Side-chain edits in a minibinder against a Pseudomonadota endonuclease domain-containing protein

The target is an endonuclease domain-containing protein from Pseudomonadota, possibly a single domain of it.

Target sequence: MAAPRRARAKRMRREPTEAEKLFWWEIRDRRLEGHKFKRQYLVAGYIADFVCLERKLIIELDGGQHSETTEYDAKRSADLQVHGFRVLRIWNAEIFKNMEGVIDAVLAELGSSSPSPSP

Starting minibinder sequence: MSLEEELEDVEIIAGRVYFYAKILIRYKRDLENGASEEDIRELEQDLIDSIRELEEAIKEFVERLRSQ

Here is the predicted structure of the unmutated complex.
């Protein structure tokens, strides 16, 4: 029975857009310690949700739905790593529930001492 | 869906309201130095939309709570 969960499903379909907007507002215009991020940017043949080219950091917002296989995700990560990029994956719910922690994690990855995390 | 899951939905929408308002307050403080009128108008609309959605989510939750 799918009907009782329709309102939640509709809200979940909107969450990725809202999470992306809120996060962008927090990091745009060099607001995050002067680092420049680009939104929806083509990197190594993939569209990155957000990227700091200077620090080679890609940030991907994840809503818990995947239209791609695990093999696709692994290939994507490997291709990005070959080009020197690190990928930080953040759950959309964390944007709404713990933005401060999200920003702390991003700042930690932007730090000069951090090795690239593997997704 | 459990009552706790319904409440989490309310929490998520409330978070959107809070953060849009926080960002808007920040940009109104700094309007002369950074935000365009279009940016501010978009934020205001996003806040308004989120408030309406929160009202709907709270009503759904209360109705669900009463039916349990």
């Amino acid at each position: 029975m799918a009907a009782p969960r329709r309102a939640r499903a509709k809200r979940m379909r909107r969450e990725p857009t809202e999470a992306e907007k809120l996060f962008w507002w927090e990091i745009r215009d060099r607001r995050l310690e002067g680092h420049k991020f680009k939104r929806q940017y083509l990197v190594a043949g993939y569209i990155a949700d957000f990227v700091c080219l200077e620090r080679k950091l890609i940030i991907e917002l994840d809503g818990g739905q995947h239209s791609e296989t695990t093999e696709y995700d692994a290939k994507r990560s490997a291709d990005l790593q070959v080009h020197g990029f690190r990928v930080l994956r953040i759950w959309n719910a964390e944007i709404f529930k713990n933005m401060e922690g999200v920003i702390d994690a991003v700042l930690a990855e932007l730090g000069s001492s951090s090795p690239s995390p593997s997704p | 869906m459990s009552l706790e899951e319904e409440l989490e939905d309310v929490e998520i929408i409330a978070g959107r309201v809070y953060f849009y308002a926080k960002i808007l307050i920040r940009y109104k403080r700094d309007l002369e130095n950074g935000a365009s009128e279009e940016d501010i108008r978009e934020l205001e609309q996003d806040l308004i939309d989120s408030i309406r959605e929160l009202e709907e989510a709270i009503k759904e939750f209360v109705e669900r709570l009463r039916s349990q």

All structures and effects described here come from computational prediction rather than measurement, and real binding may differ.

The first design makes the edit Tyr20→Trp in the binder's first helix, where the tyrosine hydrogen-bonds to target Glu18 and rests against target Leu22. Predicted binding is weaker, and the starting design remains the reference for comparison. No reliable binding arrangement emerges. The larger ring, which lacks the hydroxyl, may be hard to accommodate in these surroundings.

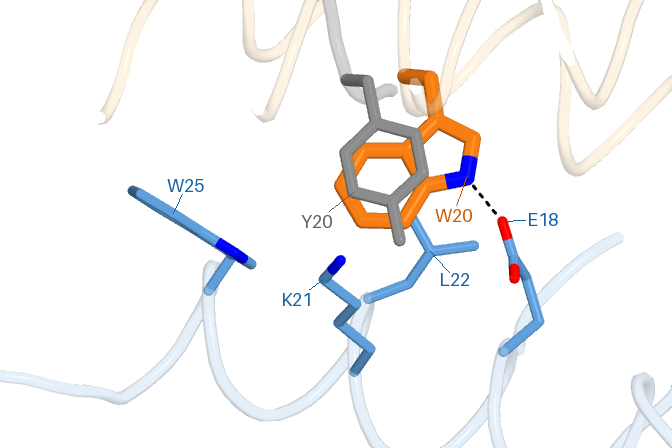
Tyr20→Trp near target Glu18, Lys21, Leu22 and Trp25, with the old side chain in gray, the new one in orange and target residues in blue. Dashes in these pictures mark polar contacts in a single prediction; the text goes by what most predictions agree on, which may be fewer bonds.

One helical turn earlier, Arg16→Leu replaces a side chain that lies against target Glu18, Leu22 and Phe96 and forms a salt bridge with Glu18. The edit is expected to reduce affinity greatly, and the binder's placement becomes uncertain. Leucine keeps a nonpolar surface but probably lacks the reach and charge to serve both the acidic and the hydrophobic neighbors.

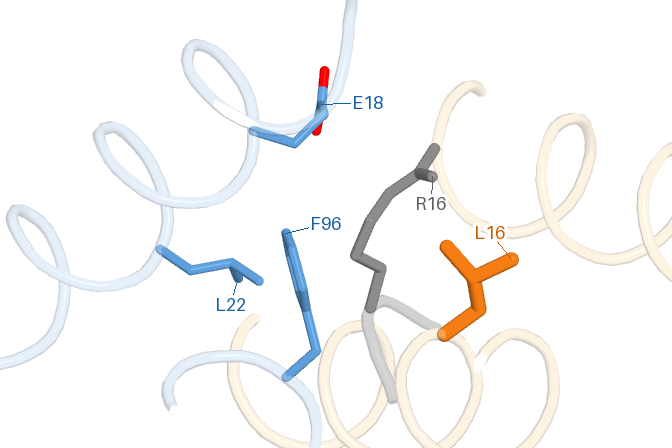
Arg16→Leu, superimposed on the reference pose, with target Glu18, Leu22 and Phe96.

In the binder's second helix, Glu53→Trp removes a salt-bridge partner of target Arg14. This design ranks lower and yields no dependable model of the complex. Although tryptophan can stack against arginine, this basic part of the target appears better served by a carboxylate.

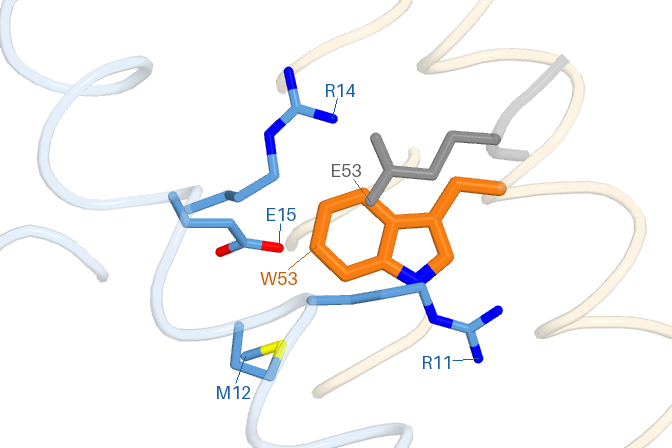
Glu53→Trp beside target Arg11, Met12, Arg14 and Glu15.

Lys28→Ile alters a first-helix residue that has no persistent contact with the target. Predicted affinity increases greatly, and this design becomes the reference. The isoleucine makes no lasting contact either, but its neighbor Tyr27 now hydrogen-bonds to the backbone of target Trp25 and to target Arg31. Tyr27 also leans against Arg31, while binder Arg26 ceases to. The benefit is presumably indirect, with isoleucine perhaps steadying this end of the helix.

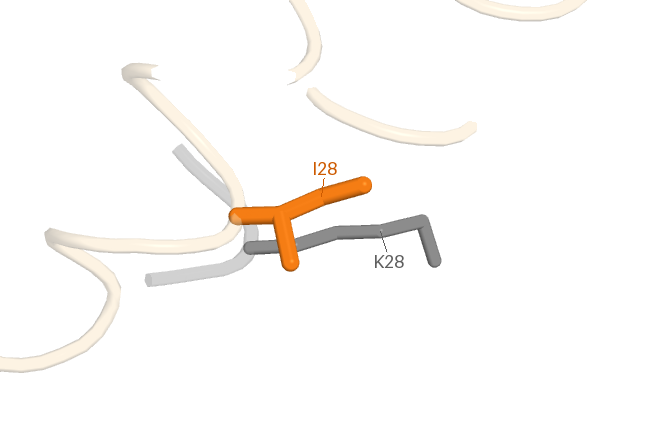
Lys28→Ile, with no target residue near enough to be shown.

Near the start of the first helix, Asp9→Tyr replaces a residue that touches target Arg8 and forms salt bridges with both Arg8 and Arg11. Predicted binding is much weaker, with no well-defined complex. A small acid can pair with two arginines at once, which a bulky neutral ring is unlikely to match.

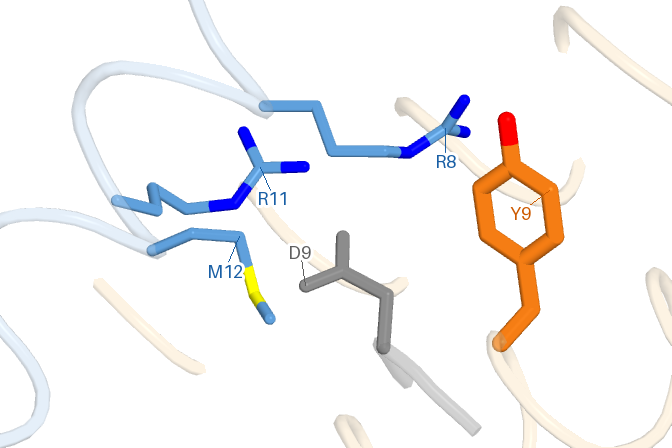
Asp9→Tyr, superimposed on the reference pose, with target Arg8, Arg11 and Met12.

Ala57→Asp puts an acid in the second helix, where the alanine only grazes target Arg11. The design ranks far lower, and its position on the target is unresolved. Proximity to an arginine is evidently not enough. Aspartate favors helices much less than alanine does, and it may also crowd the binder's nearby Glu53 and Glu60 with like charge.

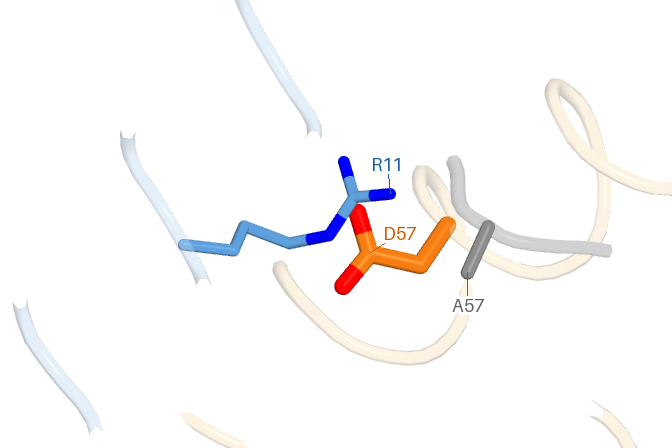
Ala57→Asp, superimposed on the reference pose, next to target Arg11.

Arg16→Tyr tries an aromatic ring in place of the arginine, which in the reference contacts target Phe96 and is salt-bridged to target Glu18. Predicted affinity decreases sharply, and no trustworthy arrangement is found. Tyrosine offers length and a hydrogen-bond donor, so its result, with that of leucine, suggests a need for flexibility or positive charge.

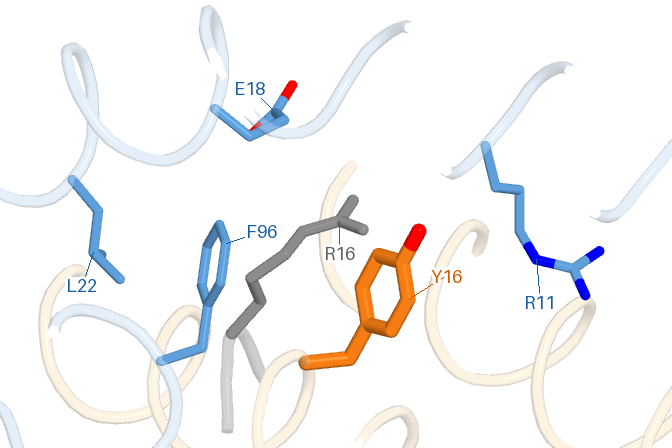
Arg16→Tyr, superimposed on the reference pose, among target Arg11, Glu18, Leu22 and Phe96.

The next design combines Tyr20→Asp/Ile23→Tyr/Glu42→Leu. Tyr20 hydrogen-bonds to target Glu18 and touches Leu22, Ile23 sits against target Leu22, Trp25 and Glu26, and Glu42 in the second helix lies along target Trp25. Together the edits are expected to reduce affinity substantially. The complex cannot be modelled with confidence. Asp20 could repel the target's Glu18, and Tyr23 could be too large, but the individual effects cannot be separated.

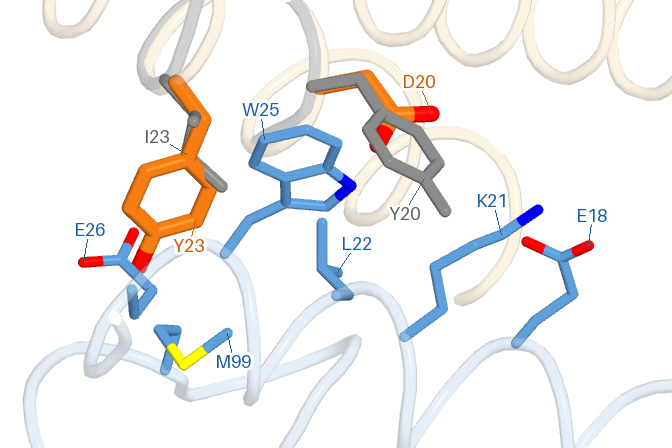
Ile23→Tyr and Tyr20→Asp, superimposed on the reference pose, with target Glu18, Lys21, Leu22, Trp25, Glu26 and Met99.

Tyr27→Trp enlarges the ring that rests on target Trp25 and Arg31 and hydrogen-bonds to Arg31 and the Trp25 backbone. Predicted binding is weaker. The tryptophan touches target Trp25, Arg28 and Arg31 but makes neither hydrogen bond, and binder Glu11 loses contact with target Lys97. The tyrosine hydroxyl, able both to donate and to accept, seems worth more here than extra ring surface.

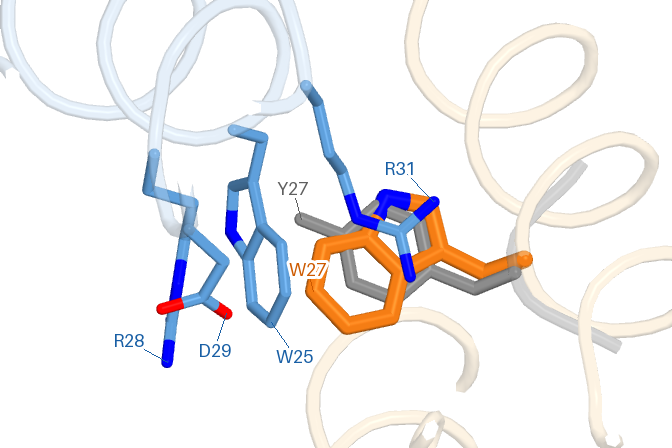
Tyr27→Trp facing target Trp25, Arg28, Asp29 and Arg31.

Ile23→Thr/Tyr27→Arg/Leu43→Lys changes three binder residues that all touch target Trp25. Ile23 also meets target Leu22 and Glu26, and Tyr27 supplies its hydrogen bonds and its contact with target Arg31. The design ranks much lower and has no settled placement. The set probably strips hydrophobic cover from Trp25 while bringing positive charge toward the target's arginines, though no single edit can be blamed.

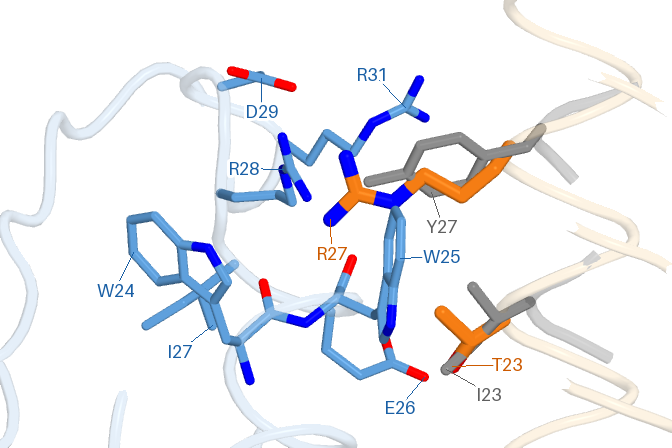
Tyr27→Arg and Ile23→Thr, superimposed on the reference pose, beside the target segment from Trp24 to Arg31.

Glu11→Asp shortens a first-helix side chain that lies against target Lys97. Predicted affinity decreases, even though the aspartate forms a salt bridge with that lysine. The contacts do not explain the result. One possibility is that the ion pair gains too little to offset aspartate's poorer fit in a helix.

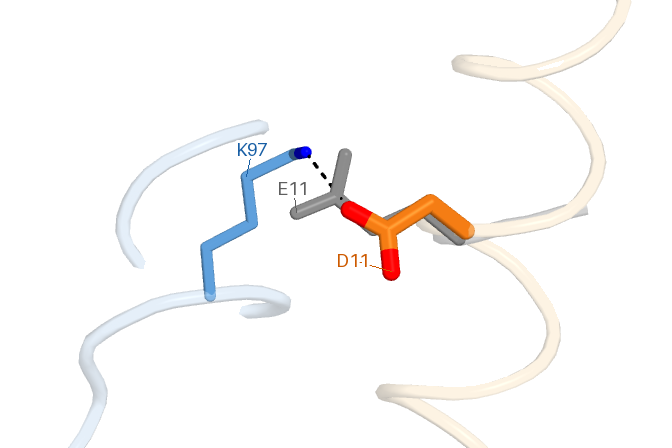
Glu11→Asp next to target Lys97.

Asp46→Gln neutralizes a second-helix residue that is salt-bridged to target Lys21. The edit is expected to enhance affinity, and it joins Lys28→Ile in the new reference. Glutamine only brushes target Glu18 and Lys21, and binder Tyr20 loses its hydrogen bond to Glu18, so the contacts give no clear reason. Better helix propensity, or the removal of a negative charge near Glu18, may contribute.

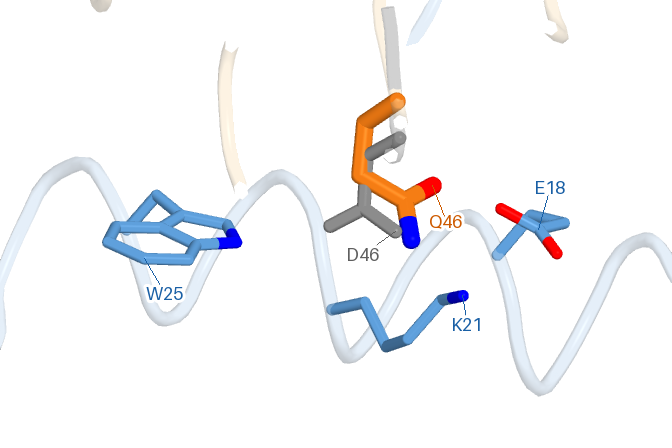
Asp46→Gln near target Glu18, Lys21 and Trp25.

In Phe19→Gln/Lys22→Arg/Ser36→Thr, the first edit replaces a ring that touches target Leu22, Phe96, Met99 and Glu100. Binder Lys22 forms a salt bridge with target Glu100, and Ser36, in the loop between the binder's helices, has no stable target contact. Predicted binding is stronger, and all three edits are carried into the reference.

Gln19 still touches target Leu22 and Phe96 and adds a hydrogen bond to the Phe96 backbone. Arg22 pairs with target Glu26 instead of Glu100, and Thr36 stays out of the interface. Elsewhere, binder Ile12 gains contact with target Ala93 and Lys97 as binder Glu8 and Glu11 leave that lysine, and Ile23 shifts from target Glu26 toward Leu22. The first helix may be better seated, but the credit belongs to the set as a whole.

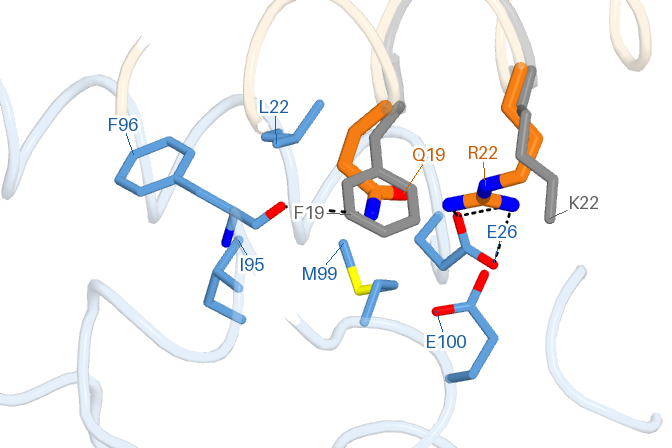
Phe19→Gln and Lys22→Arg with target Leu22, Glu26, Ile95, Phe96, Met99 and Glu100.

Arg16→Ile replaces an arginine that now lies against target Glu18 and Phe96 without a salt bridge. This design ranks far lower, and the binder finds no definite position. Since leucine, tyrosine and isoleucine all fare poorly, the site probably needs a long, flexible chain with a charged tip, even when no direct ion pair is modelled.

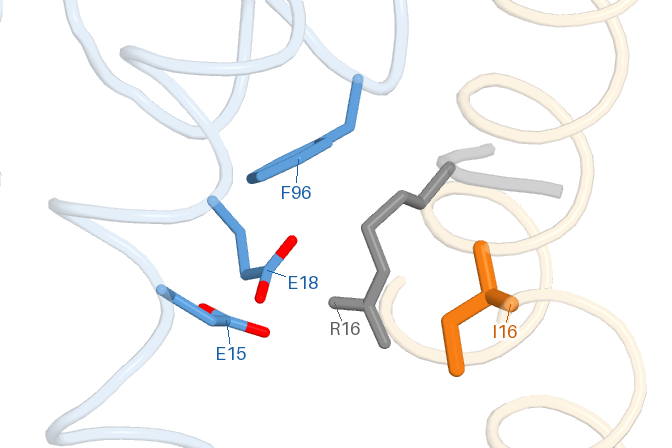
Arg16→Ile, superimposed on the reference pose, with target Glu15, Glu18 and Phe96.

Tyr20→Trp is now made in the current reference, where the tyrosine touches only target Leu22. Predicted affinity is essentially unchanged, and the edit is not kept. The tryptophan hydrogen-bonds to target Glu18 and contacts Lys21, Leu22 and Trp25, while binder Gln46 gains a hydrogen bond to Lys21. These gains may be offset as binder Asp9 and Ile13 loosen against target Arg8 and Arg11, respectively. The contrast with the first design shows how an edit's effect can depend on the rest of the binder.

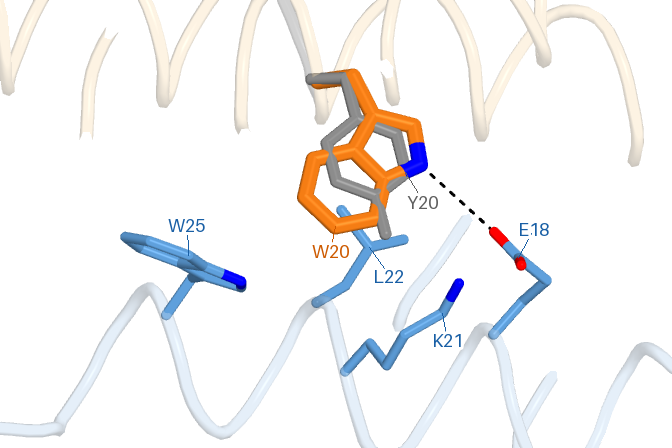
Tyr20→Trp among target Glu18, Lys21, Leu22 and Trp25.

Ile13→Val trims a first-helix side chain that rests against target Arg11. The design ranks about level with the reference, which is retained. Valine scarcely reaches Arg11. The salt bridges from binder Asp9 to target Arg8 and from binder Glu53 to Arg11 disappear, as does the contact of Ile23 with target Leu22, while binder Arg26 gains a hydrogen bond to the target Trp25 backbone. The extra carbon of isoleucine appears dispensable.

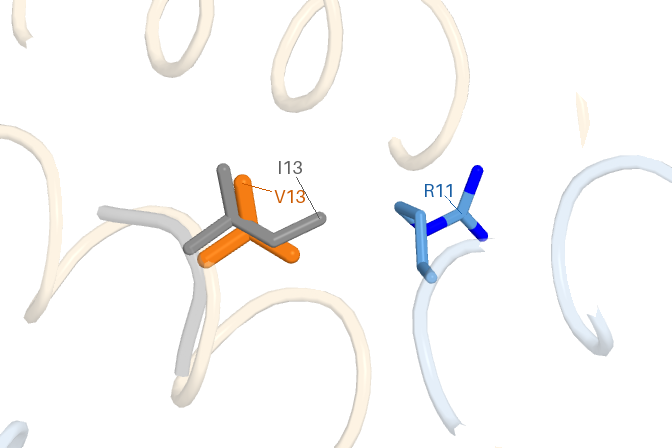
Ile13→Val beside target Arg11.

Met1→Arg/Gln19→Met/Tyr27→His spans much of the interface. Binder Met1 touches target Arg8, Gln19 contacts target Leu22 and Phe96 and bonds to the latter's backbone, and Tyr27 engages target Trp25 and Arg31. Predicted affinity decreases greatly, leaving no credible model of the complex. Arginine may repel the target's Arg8, methionine cannot donate the glutamine's hydrogen bond, and histidine is shorter than tyrosine. Any of these could be responsible.

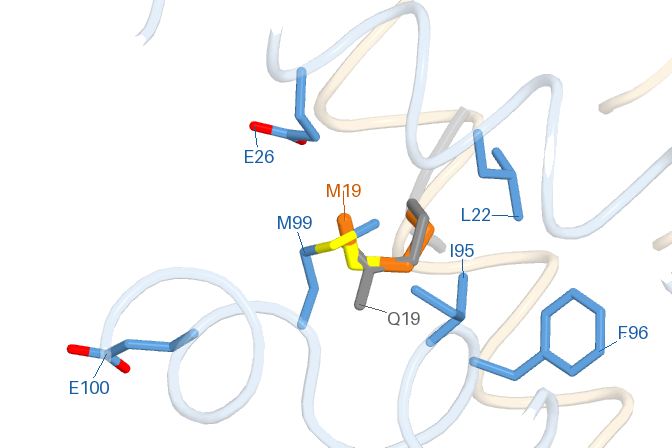
Gln19→Met with target Leu22, Glu26, Ile95, Phe96, Met99 and Glu100.

The best design overall carries Phe19→Gln/Lys22→Arg/Lys28→Ile/Ser36→Thr/Asp46→Gln. Its interface is modelled with confidence, and its predicted binding is much stronger than that of the starting design.

Final minibinder sequence: MSLEEELEDVEIIAGRVYQYARILIRYIRDLENGATEEDIRELEQQLIDSIRELEEAIKEFVERLRSQ

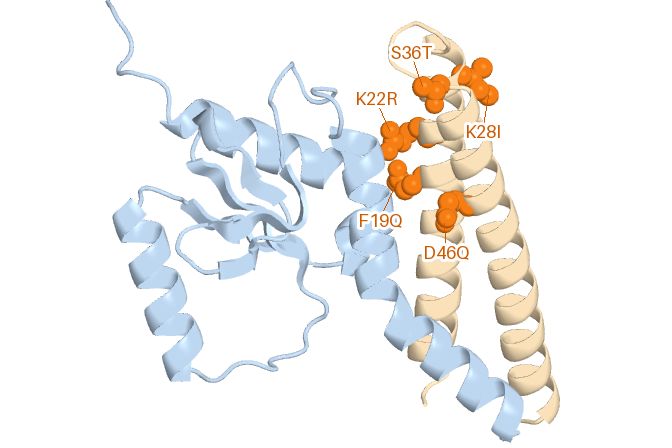
The final complex, with the target in pale blue, the binder in pale orange and the side chains that differ from the start as orange spheres.

The predictions favor a binder that meets the target's Arg8, Arg11 and Arg14 with acids at positions 9, 53 and 60. In the middle of the interface they favor arginine at 16, against target Glu18 and Phe96, and an aromatic ring at 20, over target Leu22. Nonpolar Ile12, Ile23 and Leu43 cover the target's Phe96, Leu22 and Trp25, although none is tested alone, and position 13 accepts isoleucine or valine.

Toward the end of the first helix, the predictions favor tyrosine at 27 for its hydrogen bonds to the target's Trp25 backbone and Arg31, with isoleucine beside it at 28. Glutamine is preferred to aspartate at 46. Gln19 and Arg22, which engage the target's Phe96 backbone and Glu26, are supported only as a group with Thr36.

The changes to avoid, according to the predictions, are hydrophobic or aromatic replacements for Arg16, large neutral rings in place of Asp9 or Glu53, tryptophan at 27, and aspartate at the helical positions 11 and 57, even with a positive target residue close by.